# Fitting a minibinder to a DUF1801 domain-containing protein

An arginine sits on a strand of our target, a DUF1801 domain-containing protein, offering both a positive charge and a long side chain to lean against. Two helices of a 63-residue minibinder meet it, while a third lies along a neighboring patch of aromatic and basic residues.

Target sequence: MDFIERLDEPQRTEIRRVHDLITTVAPDLEVEAGEKIIGYGPYHYRYASGREGDAHLIGLAPRKGSISLYVSCTKDGAYLAESYVDRLPKASIGKSCVRFKRTSDLDLAILRELIAEAARLGPPYVATP

Starting binder: PPSDPAERYGVRIARRLLRDARLPASVRRRVRAYLAGEPPGISLEELQIEHDDYMEERGLPPQ

This is the structural model for those sequences.
């Protein structure tokens, strides 16, 4: 994928590793590369207020000196990612974002679990037909 | 303000971004469309990235 191949090392290797994990764990999510982010599982949301728009279930972004994984899923009124704070202690987690400097800082089995749970829960705020 | 916590957070960070005079015009238009609830606006994850950039430039924690 051109998005990954255009990255400088060490981020190219690190982003490819996380990308491969996402596509292995959640193979049914459509992959859409944007300018700054790889999106996985595009969906249309609609809040009860009527505000609507587009999102991806998962987003993967290289950042200056770090990697951000965005997980749109909510569970019981909170972001799913925030429930992983104690199990990913070297990541900075807030709202939808899991931020880390390198993949060796994470237990990738726990990251896999987060991705799998997001895929199981599916996109939030999807309108009922 | 929206009652839904995720929506409330998105609206809050979108309004914060619009106060940034340096926000690129194309991004500004998409953030305004998001606030108006009018597709196509900025996607939720792209809104997060723009807000993360905003906070990082100011030495603030991402929240």
């Amino acid at each position: 994928m051109d998005f990954i191949e255009r990255l400088d090392e060490p981020q190219r290797t690190e982003i490819r590793r996380v990308h491969d994990l996402i596509t292995t764990v959640a193979p049914d999510l459509e992959v859409e590369a944007g300018e700054k982010i790889i999106g996985y599982g595009p969906y249309h949301y609609r809040y009860a207020s009527g505000r609507e728009g587009d999102a991806h279930l998962i987003g993967l972004a290289p950042r200056k000196g770090s990697i951000s994984l965005y997980v749109s899923c909510t569970k019981d009124g909170a972001y799913l990612a925030e429930s992983y704070v104690d199990r990913l202690p070297k990541a900075s987690i807030g709202k939808s974002c899991v931020r880390f400097k390198r993949t060796s800082d994470l237990d990738l089995a726990i990251l896999r679990e987060l991705i799998a749970e997001a895929a199981r829960l599916g996109p939030p705020y999807v309108a009922t037909p | 303000p929206p009652s839904d916590p995720a929506e409330r957070y998105g609206v809050r960070i979108a309004r914060r971004l619009l106060r940034d005079a340096r926000l690129p015009a194309s991004v500004r238009r998409r953030v305004r469309a998001y606030l108006a609830g009018e597709p196509p606006g900025i996607s939720l994850e792209e809104l997060q990235i723009e807000h993360d950039d905003y906070m990082e430039e100011r030495g603030l924690p991402p929240q």

All structures and binding outcomes here are computed, not measured. Each design mutates the baseline, the best binder so far, and its mutations are kept only if they improve on it. Mutated residues belong to the binder, and their contact partners, such as that arginine, R51, belong to the target.

## Design 1: P5S

P5, in helix 1, only grazes target G77. Does P5S leave binding unchanged?

Result: No, predicted binding goes down. Serine also grazes G77, but binder D4 loses its hold on target Y125. Proline's rigidity may help position this end of the binder.

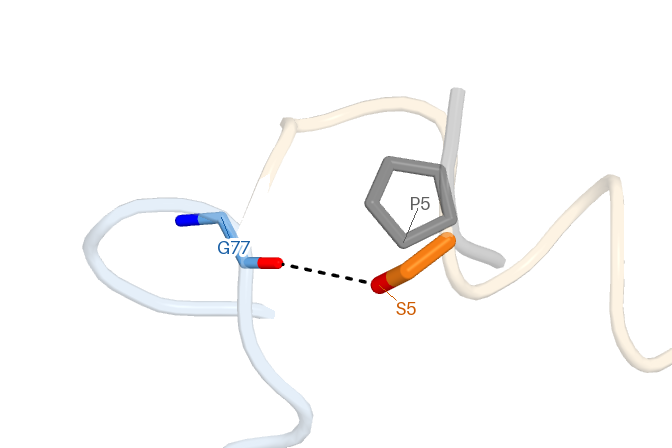
P5S near target G77, with the old side chain gray, the new one orange and target residues blue. Throughout, dashed lines are the polar contacts of just the one model drawn; the discussion ignores those that don't recur across predictions.

## Design 2: G37R

Loop residue G37 brushes target R51 and E52. How does G37R fare against the baseline?

Result: About equally, in the prediction. Arginine hydrogen-bonds to the S49 backbone and rests against R51, where repulsion between like charges may cancel the gain.

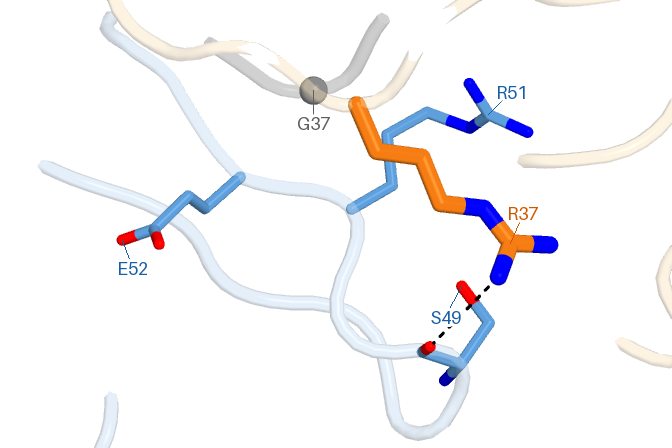
G37R with target S49, R51 and E52.

## Design 3: Y34D

Y34, in helix 2, lies against target R51 and hydrogen-bonds to it through the backbone. Will Y34D bind worse?

Result: Yes, it is predicted to be far worse. The binder adopts a different pose, with aspartate bonding to target Y79 and K95. Tyrosine probably helps anchor the original arrangement.

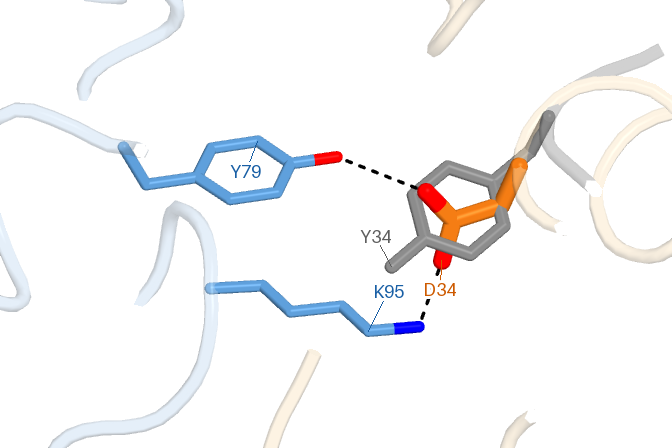
Y34D with target Y79 and K95, the old binder overlaid on the new pose.

## Design 4: E50Q

E50, in helix 3, forms a salt bridge with target K36. Would E50Q make binding worse or better?

Result: Worse, as modelled. Glutamine makes no lasting target contact. Its size is similar, so the missing charge is the likely cause.

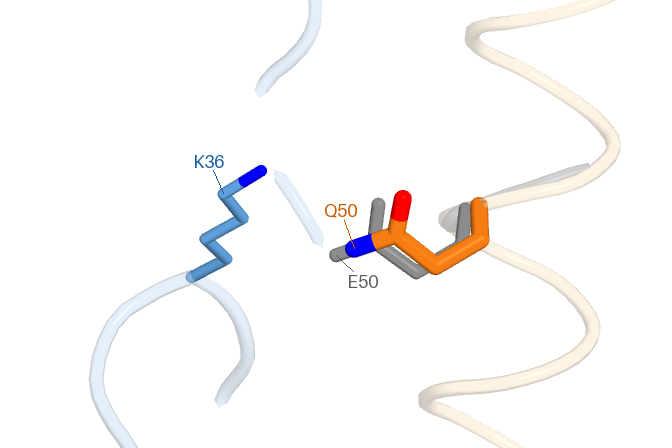
E50Q beside target K36.

## Design 5: Y9E, A36E and I49E

Y9 in helix 1 touches target K95, A36 in helix 2 skims R51, and I49 in helix 3 nestles among K36, I37, A61 and Y70. What should we expect from three glutamates?

Result: Expect weaker binding. Binder E9 still touches K95, E36 finds no steady partner, and E49 gains a salt bridge to R63 but leaves K36 and A61. Binder L44 also loses its backbone bond to target D54. No single mutation can take the blame.

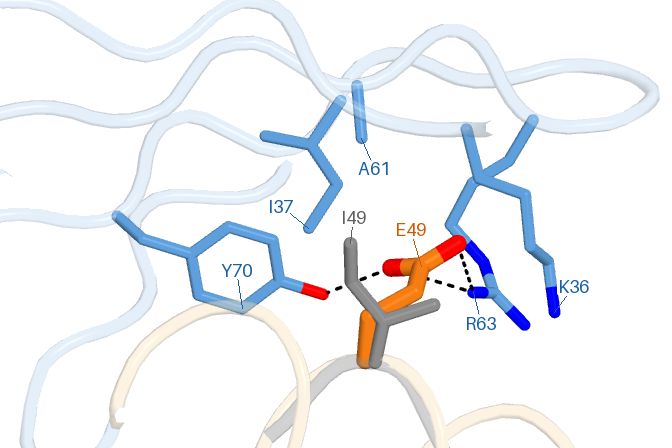
I49E among target K36, I37, A61, R63 and Y70.

## Design 6: A6Y, E45F and I49D

A6 in helix 1 scarcely reaches target Y47, Y79 and Y125. E45 in helix 3 touches I37 and A55 and hydrogen-bonds to H56, while I49 sits between K36 and Y70. Do these mutations leave binding unchanged?

Result: No, computed binding falls. Binder Y6 reaches Y79 and S96, F45 spreads from H56 to S72, and D49 pairs with K36 and R63. Lost hydrogen bonds to target H56, D54 and Y70 may outweigh these gains.

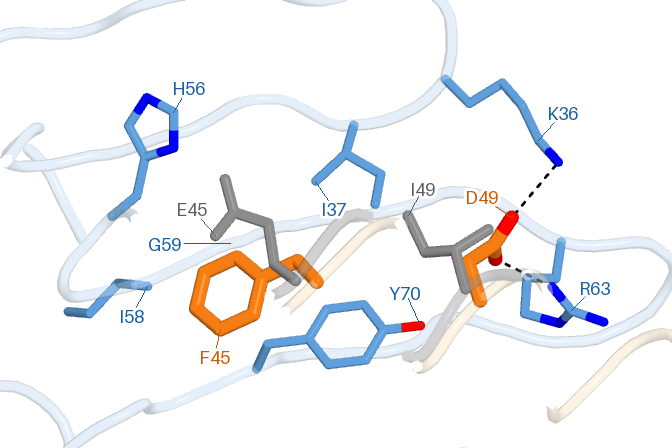
E45F and I49D with target K36, I37, H56, I58, G59, R63 and Y70.

## Design 7: E45S

E45 bonds to both the side chain and backbone of target H56, and touches I37 and A55. How does E45S compare with the baseline?

Result: It fares better in the prediction and becomes the baseline. Serine keeps a hydrogen bond to H56, while binder S43 gains contact with target D54, D52 with Y70, and E56 with R99. A smaller polar side chain may let helix 3 settle more comfortably.

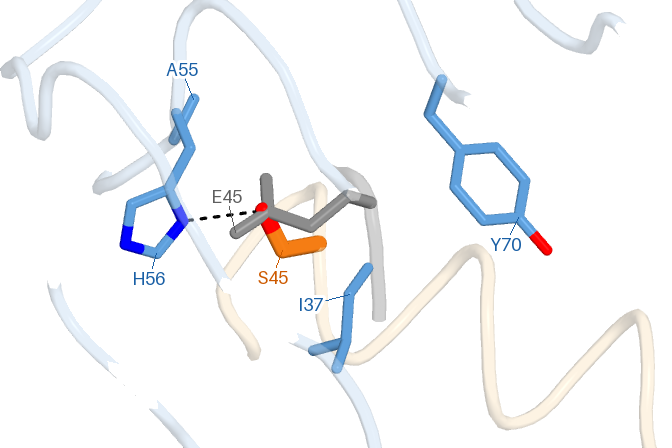
E45S with target I37, A55, H56 and Y70.

## Design 8: A6I, E7I and Q48S

A6 now touches target Y79 and Y125. Its neighbor E7 meets Y47, hydrogen-bonds to S49 and pairs with R51. Q48, in helix 3, touches Y70 and bonds to S96. Will this design bind worse?

Result: Yes, predicted binding weakens. Binder I6 lies against S72, T74 and Y79, I7 against Y45, Y47 and R51, and S48 against Y70. Losing the polar bonds to S49, R51 and S96 plausibly costs more than this packing returns.

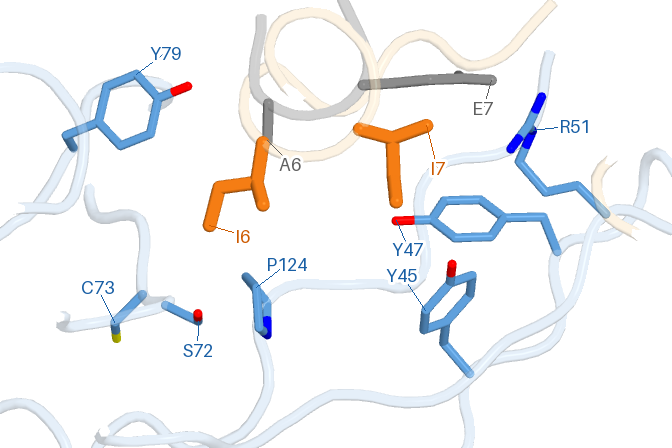
A6I and E7I with target Y45, Y47, R51, S72, C73, Y79 and P124.

## Design 9: A6F, E7D and I49F

A6 contacts target Y79 and Y125, E7 pairs with R51, and I49 rests on K36 and Y70. Would these mutations hurt or help?

Result: Neither, as modelled. Binder F6 reaches widely, from Y47 to S96, D7 preserves glutamate's contacts, and F49 meets K36, I37 and A61. Losses elsewhere, including binder L44's contact with target Y45, may offset the additions.

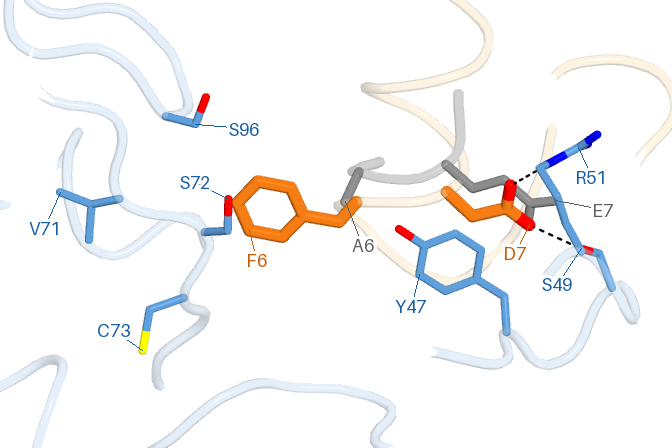
A6F and E7D with target Y47, S49, R51, V71, S72, C73 and S96.

## Design 10: Y9L

Y9 lies against target Y79 and K95. What should we expect from leucine?

Result: Expect weaker binding. Leucine retains only K95, and binder Q48 loses its bond to target S96. A broad aromatic ring may cover this surface better.

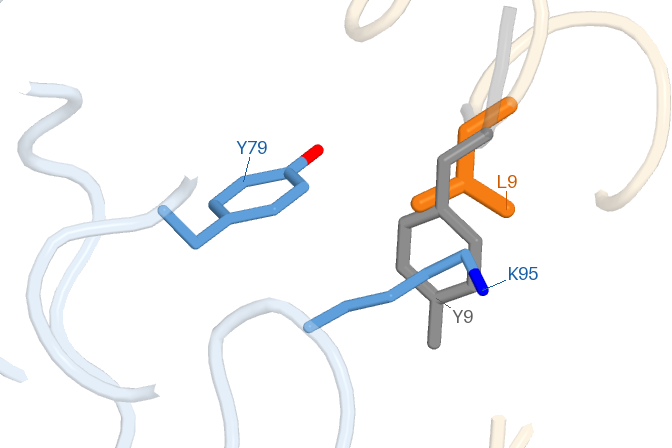
Y9L with target Y79 and K95.

## Design 11: Y34R, D52E and P62N

Y34 holds target R51, D52 in helix 3 hydrogen-bonds to Y70, and P62 in the tail touches R99. Is binding unchanged when all three are replaced?

Result: No, predicted binding drops sharply. Binder R34 trades R51 for Y45, and N62 merely brushes C97, although binder E52 gains salt bridges to R63 and R99. Losing the grip on R51 is a plausible cause, but it is not isolated here.

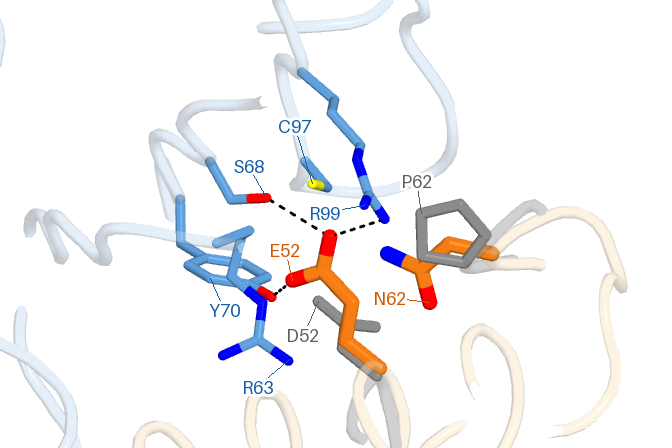
D52E and P62N with target R63, S68, Y70, C97 and R99.

## Design 12: A6I, E7Q and Y9W

In helix 1, A6 touches target Y79 and Y125, E7 engages Y47, S49 and R51, and Y9 meets Y79 and K95. How does this combination fare?

Result: It is predicted to fare better, and all three mutations join E45S in the baseline. Binder I6 fits against S72, T74 and Y79, Q7 touches Y45 and Y47 while hydrogen-bonding to R51, and W9 covers K95. Binder D4 and P5 gain bonds to target Y47 and Y79. Together, the mutations may improve packing while preserving a polar link to R51.

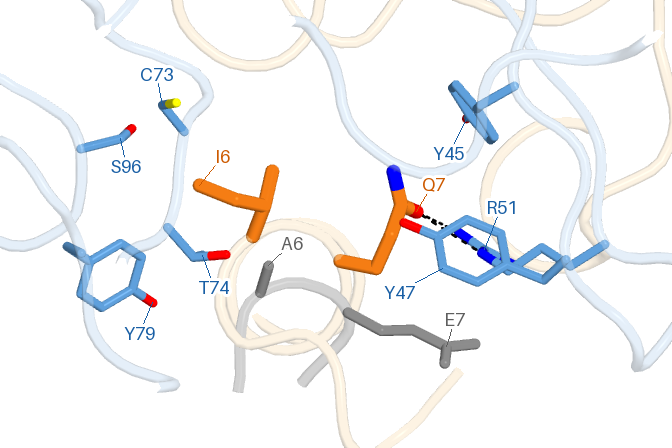
A6I and E7Q with target Y45, Y47, R51, C73, T74, Y79 and S96.

## Design 13: I6M, R22D and Y34W

I6 contacts target S72, T74 and Y79, loop residue R22 has no stable partner, and Y34 hydrogen-bonds to R51. Is this design going to bind worse?

Result: Yes, according to the prediction. Binder M6 exchanges T74 for S96, and D22 stays unengaged. W34 bonds to Y45 but lacks tyrosine's side-chain bond to R51, which may contribute to the decline.

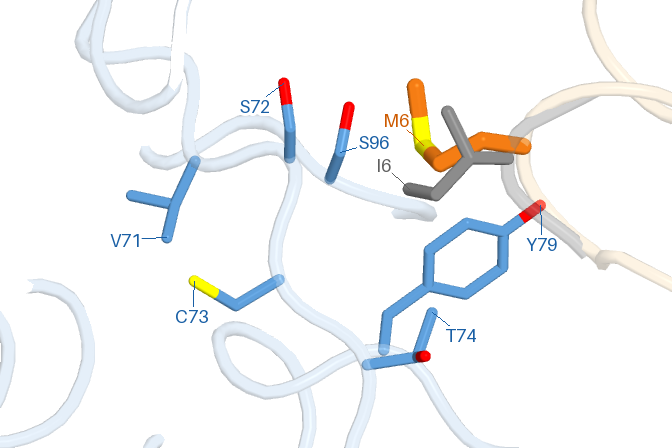
I6M with target V71, S72, C73, T74, Y79 and S96.

## Design 14: I6F, Q7E and W9Y

I6 sits against target S72, T74 and Y79, Q7 bonds to R51, and W9 touches K95. Would phenylalanine at 6, with the original residues at 7 and 9, be worse or better?

Result: Far worse, as computed. Binder F6 adds C73 and S96, E7 restores the R51 salt bridge, and Y9 keeps K95. However, hydrogen bonds from binder D4, Y34 and G37 disappear, suggesting that the combination disturbs the wider fit.

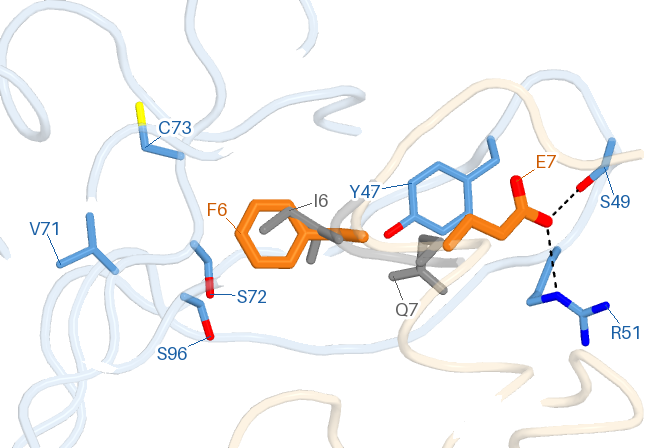
I6F and Q7E with target Y47, S49, R51, V71, S72, C73 and S96.

## Design 15: Y34W

Y34 bonds to target R51 through both backbone and side chain. What should we expect from tryptophan alone?

Result: Expect weaker binding. Tryptophan keeps the backbone bond, leans on R51 and bonds to Y45, while binder S45 loses contact with target I37. Tyrosine's size and hydroxyl probably suit this spot better.

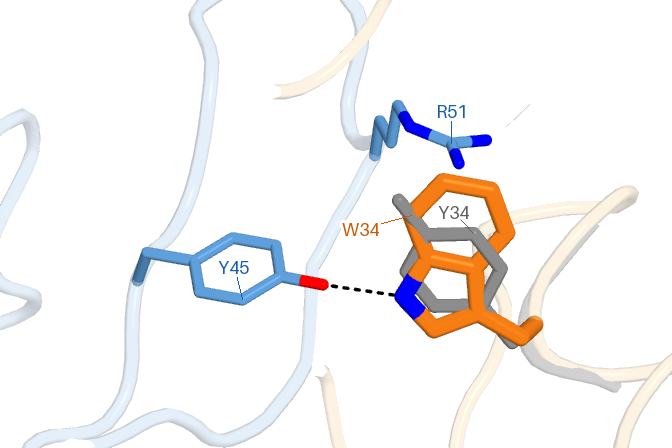
Y34W with target Y45 and R51.

## Design 16: L44Q

L44, in helix 3, touches target A55 and shares a backbone hydrogen bond with D54. Does L44Q leave binding unchanged?

Result: No, modelled binding goes down. Glutamine keeps both interactions, so local contacts do not explain the loss. Farther away, binder Y34 loses its side-chain bond to target R51.

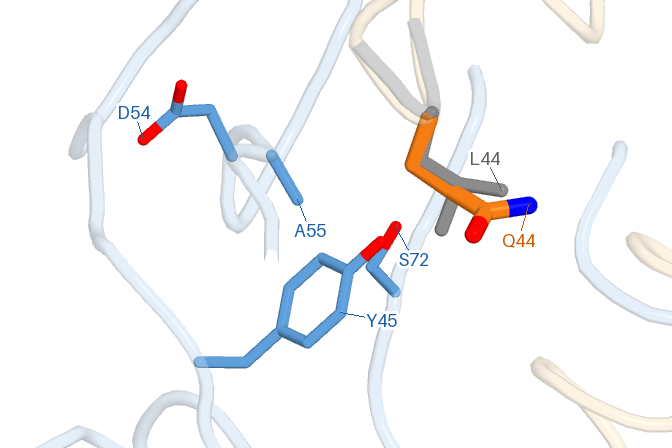
L44Q with target Y45, D54, A55 and S72.

## Design 17: D52A

D52 hydrogen-bonds to target Y70 and forms a salt bridge with R99. How does alanine compare?

Result: Predicted binding is about equal, so the baseline stays. Alanine hardly reaches R63 and Y70. Aspartate's bonds may only just repay the cost of pulling its charge away from water.

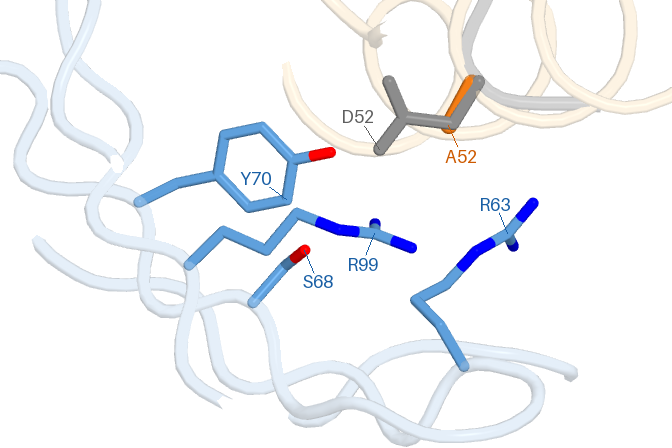
D52A with target R63, S68, Y70 and R99.

## Design 18: W9L, L44Q and Q48M

W9 touches target K95, L44 meets D54 and A55, and Q48 rests on Y70 while bonding to S96. Will these mutations weaken binding?

Result: Yes, the prediction is worse. Binder L9 contacts Y79 and K95, Q44 keeps leucine's partners, and M48 retains Y70 but loses S96. L44Q is unfavorable alone and may account for some of this.

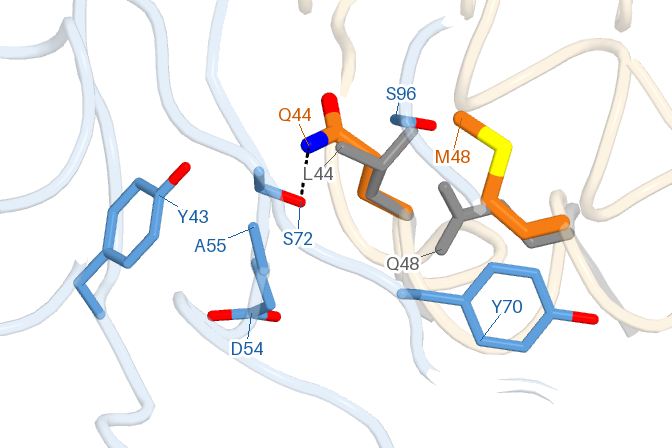
L44Q and Q48M with target Y43, D54, A55, Y70, S72 and S96.

## Design 19: D4P, L44Q and D52A

Loop residue D4 bonds to target Y47 and touches Y125, L44 meets D54 and A55, and D52 engages Y70 and R99. Would these mutations help or hurt?

Result: They hurt predicted binding badly. Binder P4 keeps the packing without the hydrogen bond, Q44 holds its contacts, and A52 makes little contact. Binder Q7 and Y34 both lose bonds to target R51. The drop exceeds that of L44Q alone, pointing to D4P or a combined effect.

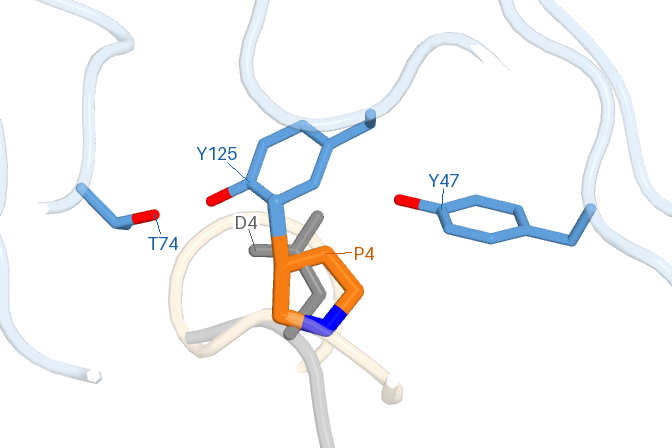
D4P with target Y47, T74 and Y125.

## What this target wants

The best predicted binder is design 12, which carries A6I, E7Q, Y9W and E45S.

Final sequence: PPSDPIQRWGVRIARRLLRDARLPASVRRRVRAYLAGEPPGISLSELQIEHDDYMEERGLPPQ

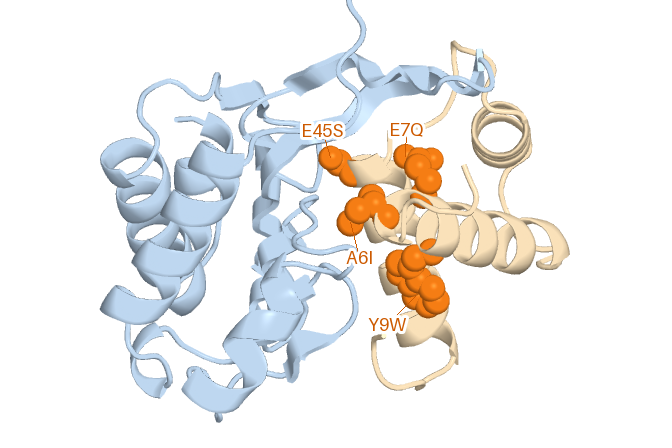
The final complex, with the target pale blue, the binder pale orange and mutated side chains as orange spheres.

Around target R51, the predictions favor tyrosine at binder position 34. In helix 1 they favor proline at 5 and, as a set, isoleucine at 6, glutamine at 7 and tryptophan at 9, covering target Y47, Y79 and K95.

In helix 3 they favor hydrophobic leucine at 44, small polar serine at 45 beside target H56, and a negative charge at 50. Binder Q48, I49, D53 and E56 also line the interface, though none is tested alone, while position 52 tolerates alanine.

The predictions argue against replacing binder Y34, shrinking position 9 to leucine or putting glutamine at 44. Extra contacts from bulky side chains offer no assured gain, especially when hydrogen bonds elsewhere are lost.